Designing a minibinder against a HIT domain protein

The starting design is a 63-residue minibinder with three strands and two helices, and its target is a HIT domain-containing protein from Sheuella amnicola. Nothing here rests on experimental measurement: every structure and every effect on binding is a computational prediction.

Target: MFRIREPKFYTHRDLAIKRPSPFIENLESGYINESERAFVIRDKKPRAPIHFLVIPKVRIISILDAPQDLIAEMIQLAKETAAQHGIADSGFRLVINTNPQGLQTVYHLHIHLLGGRQLKAPFW

Starting design: MKYIVKLKGPGGIEVFLELDENFNIIKLSYKEWDPDASHYSEKEQKELAREIAELIAKELRNQ

Modelled complex:
Amino acid sequence: MFRIREPKFYTHRDLAIKRPSPFIENLESGYINESERAFVIRDKKPRAPIHFLVIPKVRIISILDAPQDLIAEMIQLAKETAAQHGIADSGFRLVINTNPQGLQTVYHLHIHLLGGRQLKAPFW
Amino acid sequence: MKYIVKLKGPGGIEVFLELDENFNIIKLSYKEWDPDASHYSEKEQKELAREIAELIAKELRNQ
Repeated sequence: MFRIREPKFYTHRDLAIKRPSPFIENLESGYINESERAFVIRDKKPRAPIHFLVIPKVRIISILDAPQDLIAEMIQLAKETAAQHGIADSGFRLVINTNPQGLQTVYHLHIHLLGGRQLKAPFW
Repeated sequence: MKYIVKLKGPGGIEVFLELDENFNIIKLSYKEWDPDASHYSEKEQKELAREIAELIAKELRNQ
């Protein structure tokens, strides 16, 4: 019996890119904050007591495709959301996963906002 | 004779395949491997798992 674990040099991000964004339904309802071009939702499997996603309203695939002014707006929205939820002084982390080696799995740009407890130190 | 494939795929979906000797899919199951997968509905996850499985089977037949 031969076992094949995965194809060598296979890139598979295109399958996720081709699919509709799973975040678009939240733009109509289920968001907790917004700006002109971005909105904030709760992560459905939170990794911290505060775990939010900051997402552009227009589907942009990754941070590499985002205009400067949109990136600034998203970061500002993250800061405002952190303050509104009481974690600005205690501290929070912003994480942007980019492409497969950066562990991006949903190809609609989003910033993770994590806080509300002592976060674990290691990055990996 | 069968082939077994396990792959952490896009959308945060991990697939488990059984393939026959001609790389036809005999069995397919999946689970979430990345928490972001939870933003896809169960229907969307099943569709993505099938798409991943079919791409892998096609690539193996074309080696």

The binder's first strand pairs with the target's N-terminal strand. Its first helix sits among target P22, F23, D43 and H110, while its second lies along target L15 and R19. Each round mutates the current lead, initially this design, and is compared with it.

1. What happens with K to V at position 2, G to H at position 12 and E to M at position 59? The variant ranks far worse, and no reliable binding arrangement emerges. Binder K2 only grazes target M1 and F2 beforehand, G12 grazes target T105, and E59 has no consistent partner. Such light contacts do not explain the loss, though replacing a glycine beside a loop could strain the binder's fold.

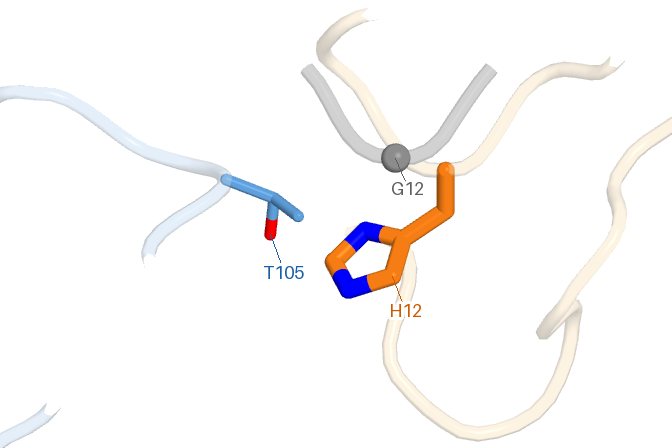
G to H at position 12 near target T105, with the old side chain in gray, the new one in orange and target residues in blue. Dashes in these pictures mark polar contacts in a single prediction; the text counts only contacts that most of the models share.

2. How about Y to D at position 3, L to Q at position 7 and D to E at position 36? Together they give a predicted gain and become the current lead. On the first strand, position 3 trades contact with target I4 for salt bridges to R3 and R5. Binder Q7 touches target P7 and hydrogen-bonds to the F9 backbone, where leucine rested against E6 and Y10. In the first helix, D36 hydrogen-bonded to target H110 near the similarly charged D43; the longer E36 bonds to T105, H110 and H112 and touches V106. Any of these could contribute.

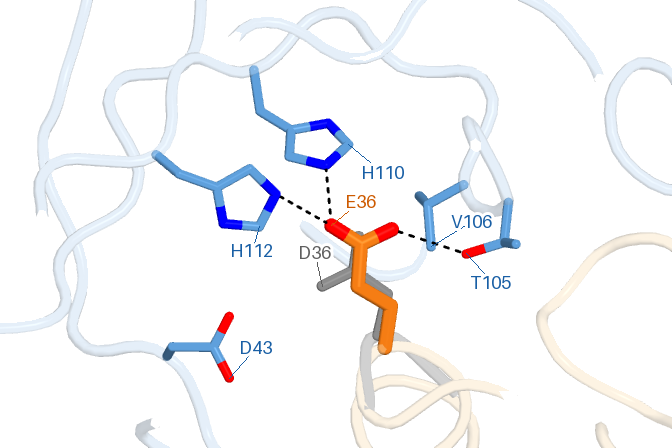
D to E at position 36, with target D43, T105, V106, H110 and H112.

3. What does L to E at position 48 do? It is predicted to be severely damaging, leaving no trustworthy model of the complex. Binder L48, in the second helix, lies against target L15 and R19. An acid might seem to suit that arginine, but the spot probably needs a nonpolar side chain, since burying a charge against leucine is costly.

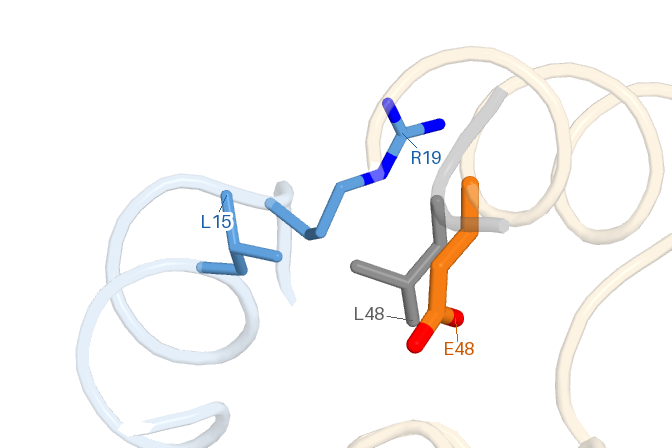
L to E at position 48, with target L15 and R19.

4. And E to S at position 36? This ranks worse. Serine keeps the hydrogen bond to target T105 but loses V106, H110 and H112. With only one mutation involved, we can infer that glutamate's reach toward the histidines, and perhaps its charge, matters.

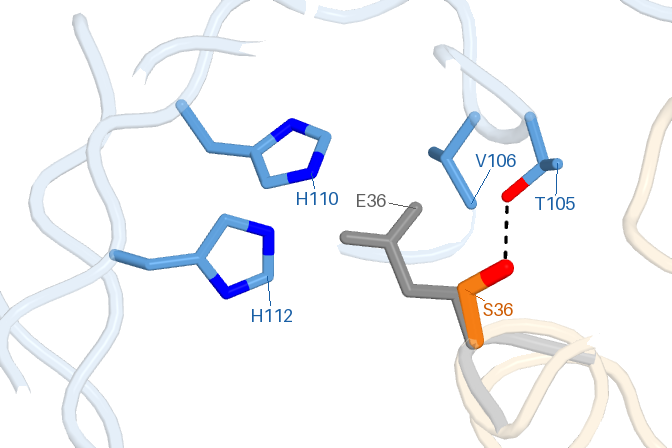
E to S at position 36, with target T105, V106, H110 and H112.

5. What follows from P to Y at position 10, D to K at position 34 and I to A at position 52? The predicted loss is large, and the binder cannot be placed with confidence. In the lead, binder P10 nestles among target Y10, H12, R13 and A16, loop residue D34 hydrogen-bonds to target T105, and I52 covers target L15. Crowding, charge reversal and lost nonpolar surface are all plausible causes that this round cannot separate.

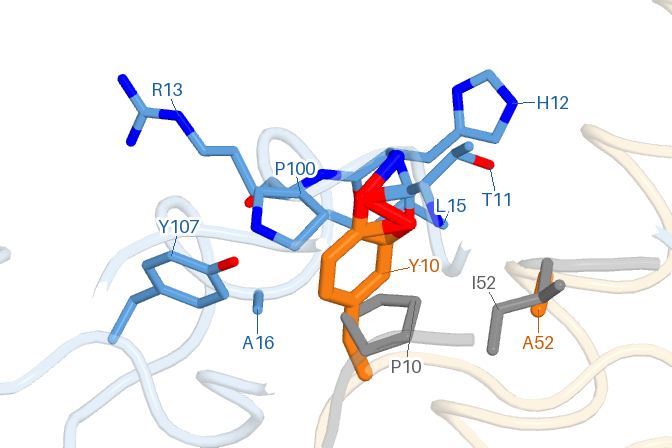
P to Y at position 10 and I to A at position 52, with target T11, H12, R13, L15, A16, P100 and Y107.

6. Now take P to A at position 35, E to R at position 47 and L to Q at position 60: how do they fare? The design ranks worse. The binder shifts, and position 35 touches target K45 instead of R47. Binder position 47 exchanges its salt bridge with target R19 for a meeting of positive charges, while Q60 only brushes target R3, where leucine leaned on R5. Repulsion is a reasonable suspect, but contacts at the binder's N-terminus disappear too.

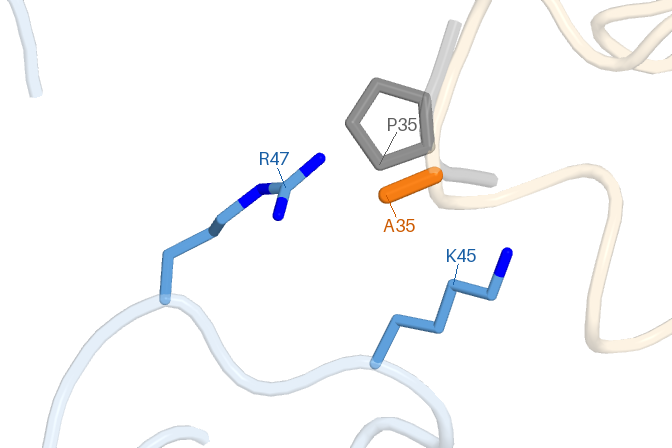
P to A at position 35, with target K45 and R47.

7. What of M to Y at position 1, E to Y at position 36 and E to N at position 51? They rank far worse, with no dependable bound structure. The lead's M1 rests on target M1, F2 and R3, its E36 bonds to the target histidines, and its E51 touches target L15 and pairs with R19. Tyrosine may be too bulky at position 36, and asparagine cannot form a salt bridge, but no single cause is established.

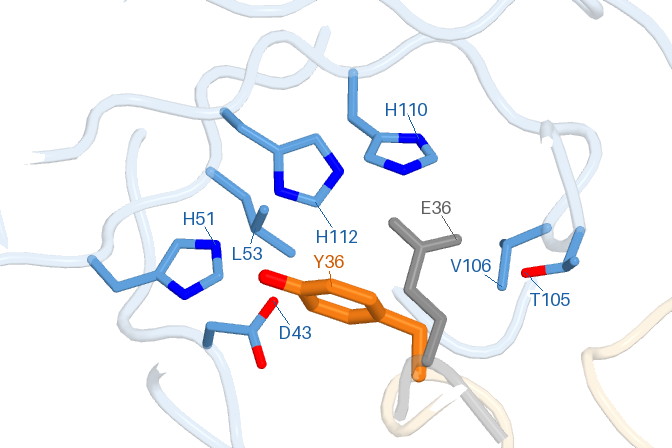
E to Y at position 36, with the variant laid onto the earlier design's pose beside target D43, H51, L53, T105, V106, H110 and H112.

8. Does E to D at position 51 make a difference? It is predicted to be tolerated, ranking about level, so the lead stays. The shorter acid still touches target L15 and forms the salt bridge with R19. Either length apparently serves here.

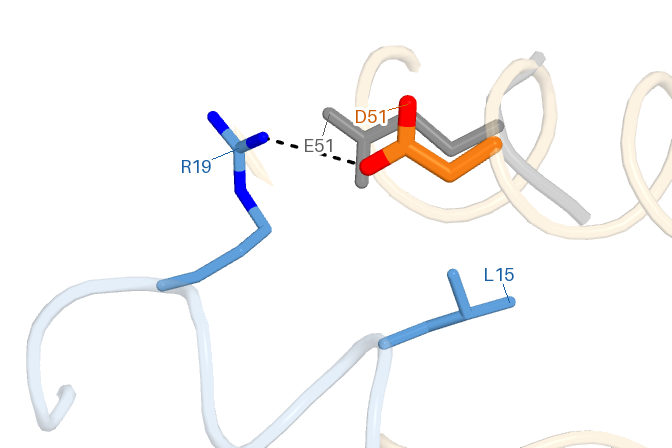
E to D at position 51, with target L15 and R19.

9. Where do I to M at position 4, K to M at position 8 and E to D at position 59 take us? To a large predicted loss, with no credible docking. In the lead, binder I4 touches target F2 and makes backbone hydrogen bonds to R3 and R5, K8 lies against target Y10, and E59 bonds to target H12. Branched isoleucine favors strands more than methionine does, so the pairing may suffer, although the other mutations could be responsible.

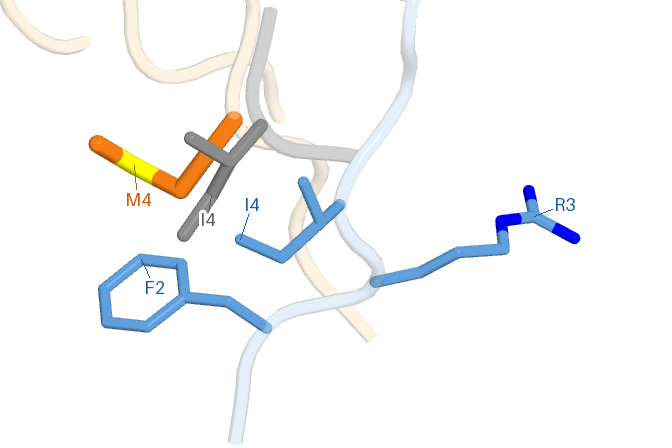
I to M at position 4, with target F2, R3 and I4.

10. What about M to E at position 1, E to D at position 51 and E to R at position 59? This combination ranks worse. Binder E1 has no lasting hold on the target's first residues, and nearby backbone bonds and the salt bridge from binder D3 to target R5 vanish. Binder R59 merely skims target T11 and H12, losing glutamate's hydrogen bond. Binder D51 keeps its contacts and was tolerated alone, so suspicion falls on the other two.

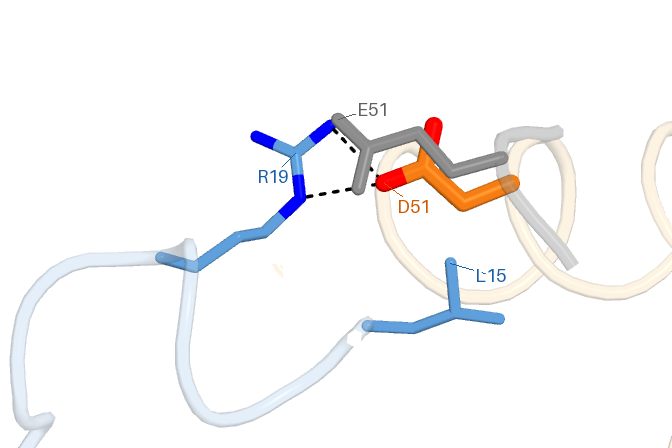
E to D at position 51, with target L15 and R19.

11. Suppose we make D to G at position 3, E to K at position 32 and D to E at position 34? The result ranks far worse. Glycine gives up the salt bridges to target R3 and R5, and binder K32, on the third strand, puts a positive charge beside its former partner, target K45. Binder E34 gains a salt bridge to target R47 but loses its hydrogen bond to T105. The losses, perhaps with a floppier first strand, seem to outweigh that new pairing.

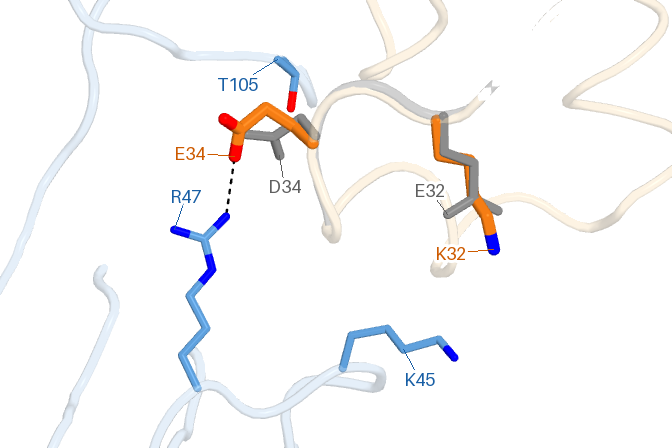
D to E at position 34 and E to K at position 32, with target K45, R47 and T105.

12. How do D to E at position 3, H to Y at position 39 and E to T at position 59 compare? They rank about the same and are not carried forward. Binder E3 keeps both arginine salt bridges. In the first helix, Y39 retains histidine's contacts with target P22, F23 and K44, loses D43, and adds L53 and hydrogen bonds to N26 and the K44 backbone. Binder T59 lets go of target H12. Gains and losses may cancel, or each may be small.

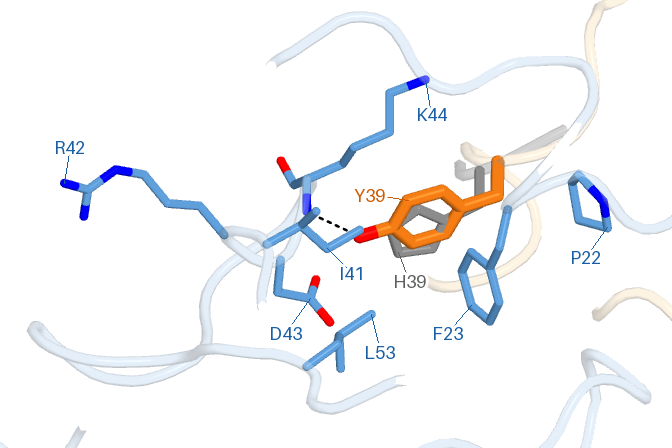
H to Y at position 39, with target P22, F23, I41, R42, D43, K44 and L53.

13. What comes of P to G at position 10, F to L at position 23 and P to D at position 35? A large loss is predicted. Binder G10 makes only glancing contact where proline fitted against target Y10, H12, R13 and A16, and binder Q7 and K8 lose interactions too. Binder position 23 loses its faint contact with target R5, while D35 turns a contact with target R47 into a salt bridge. Removing two rigid prolines may loosen the binder, though the phenylalanine could also matter to its fold.

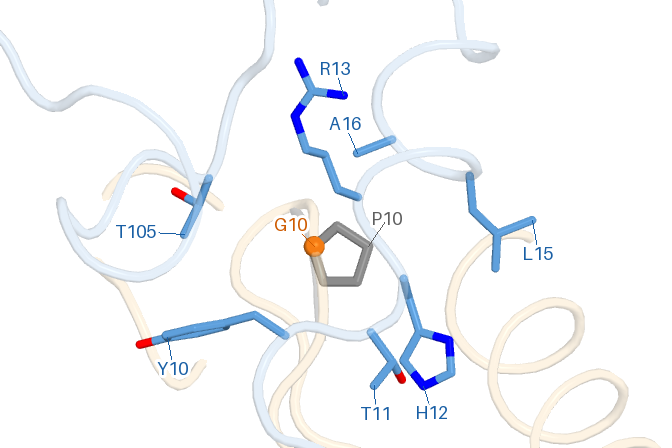
P to G at position 10, with target Y10, T11, H12, R13, L15, A16 and T105.

14. What does H to F at position 39 do alone? It is predicted to be advantageous and becomes the current lead. Phenylalanine keeps target P22, F23, D43 and K44, adds I41 and L53, and bonds through its backbone to N26. A nonpolar ring probably suits this largely hydrophobic pocket better than histidine. Tyrosine showed no net gain, but its companion mutations prevent a clean comparison.

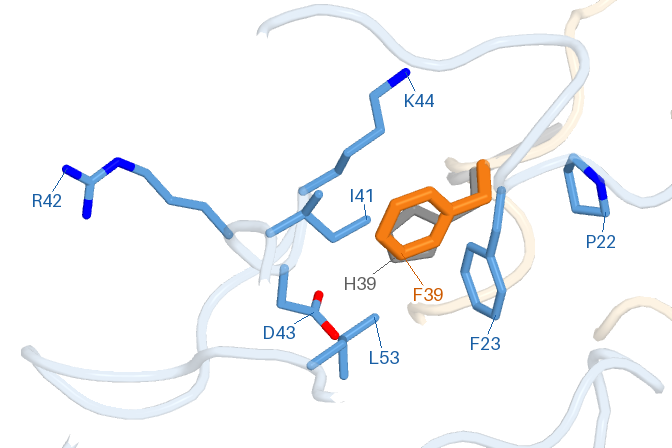
H to F at position 39, with target P22, F23, I41, R42, D43, K44 and L53.

15. Next, what of E to M at position 44, E to D at position 51 and L to Q at position 55? The trio ranks better, and all are carried forward. In the second helix, M44 replaces a hydrogen bond to target N26 with contact across P22, E25 and N26. Binder D51 keeps target L15 and R19, and Q55 touches target H12 and L15 as leucine did. Removing an acid near target E25 may help, but no mutation is isolated. The salt bridge from binder E32 to target K45 is lost along the way.

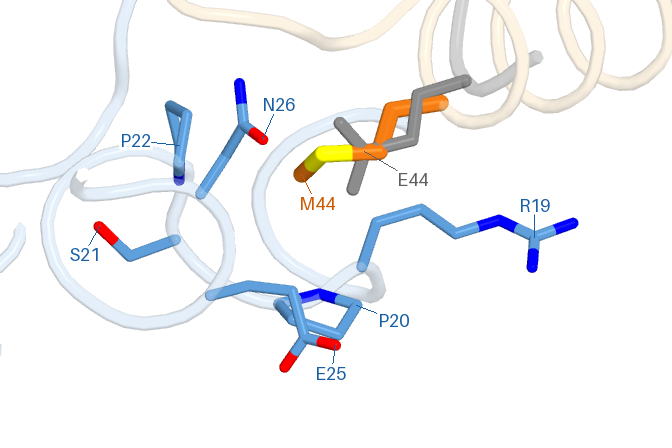
E to M at position 44, with target R19, P20, S21, P22, E25 and N26.

16. What happens with M to Q at position 44? The ranking is essentially unchanged, and methionine stays. Glutamine trades the broader contact for a hydrogen bond to target N26. Since glutamate made that bond too, any benefit at this position more likely comes from being uncharged than from methionine's particular fit.

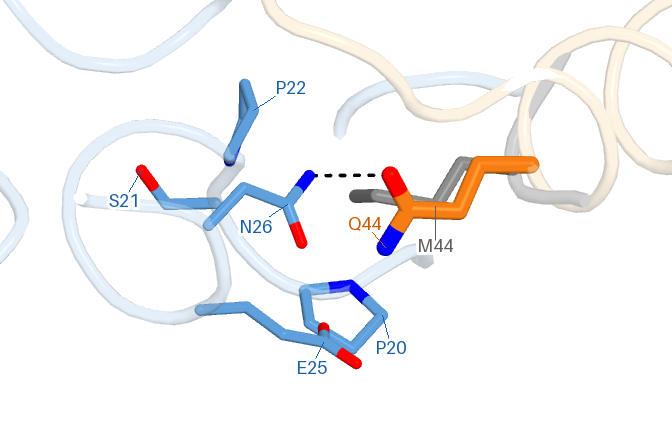
M to Q at position 44, with target P20, S21, P22, E25 and N26.

The best design is the lead from round 15, which ranks far better than the start and has a confidently predicted interface. It carries D3, Q7, E36, F39, M44, D51 and Q55.

Final design: MKDIVKQKGPGGIEVFLELDENFNIIKLSYKEWDPEASFYSEKMQKELARDIAEQIAKELRNQ

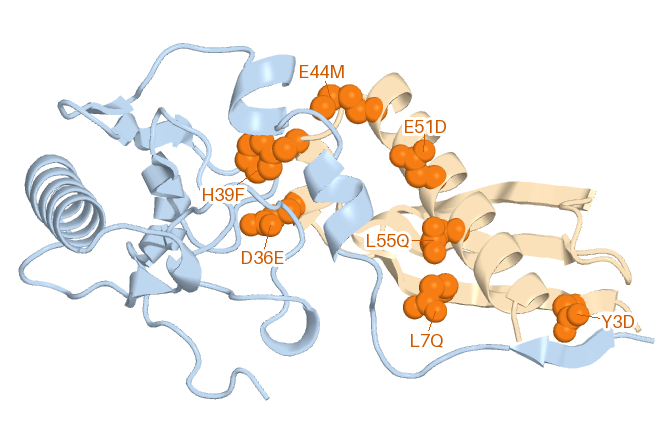
The final complex, with the target in pale blue, the binder in pale orange and side chains that differ from the start as orange spheres.

So what does this target want? Single mutations give the clearest evidence. The predictions favor glutamate at binder position 36, reaching target H110 and H112, phenylalanine at 39, filling the pocket around target F23, I41 and L53, and leucine at 48, covering target L15. Either acid serves at binder position 51, facing target R19, and methionine or glutamine serves at 44.

Less directly, the predictions favor an intact first strand paired with the target's, an acid at binder position 3 for target R3 and R5, proline at 10 and an acid at 47 for target R19. They argue against a charge at binder position 48 or a short serine at 36 and, more tentatively, against glycines in the first strand or positive side chains facing target R19 and K45.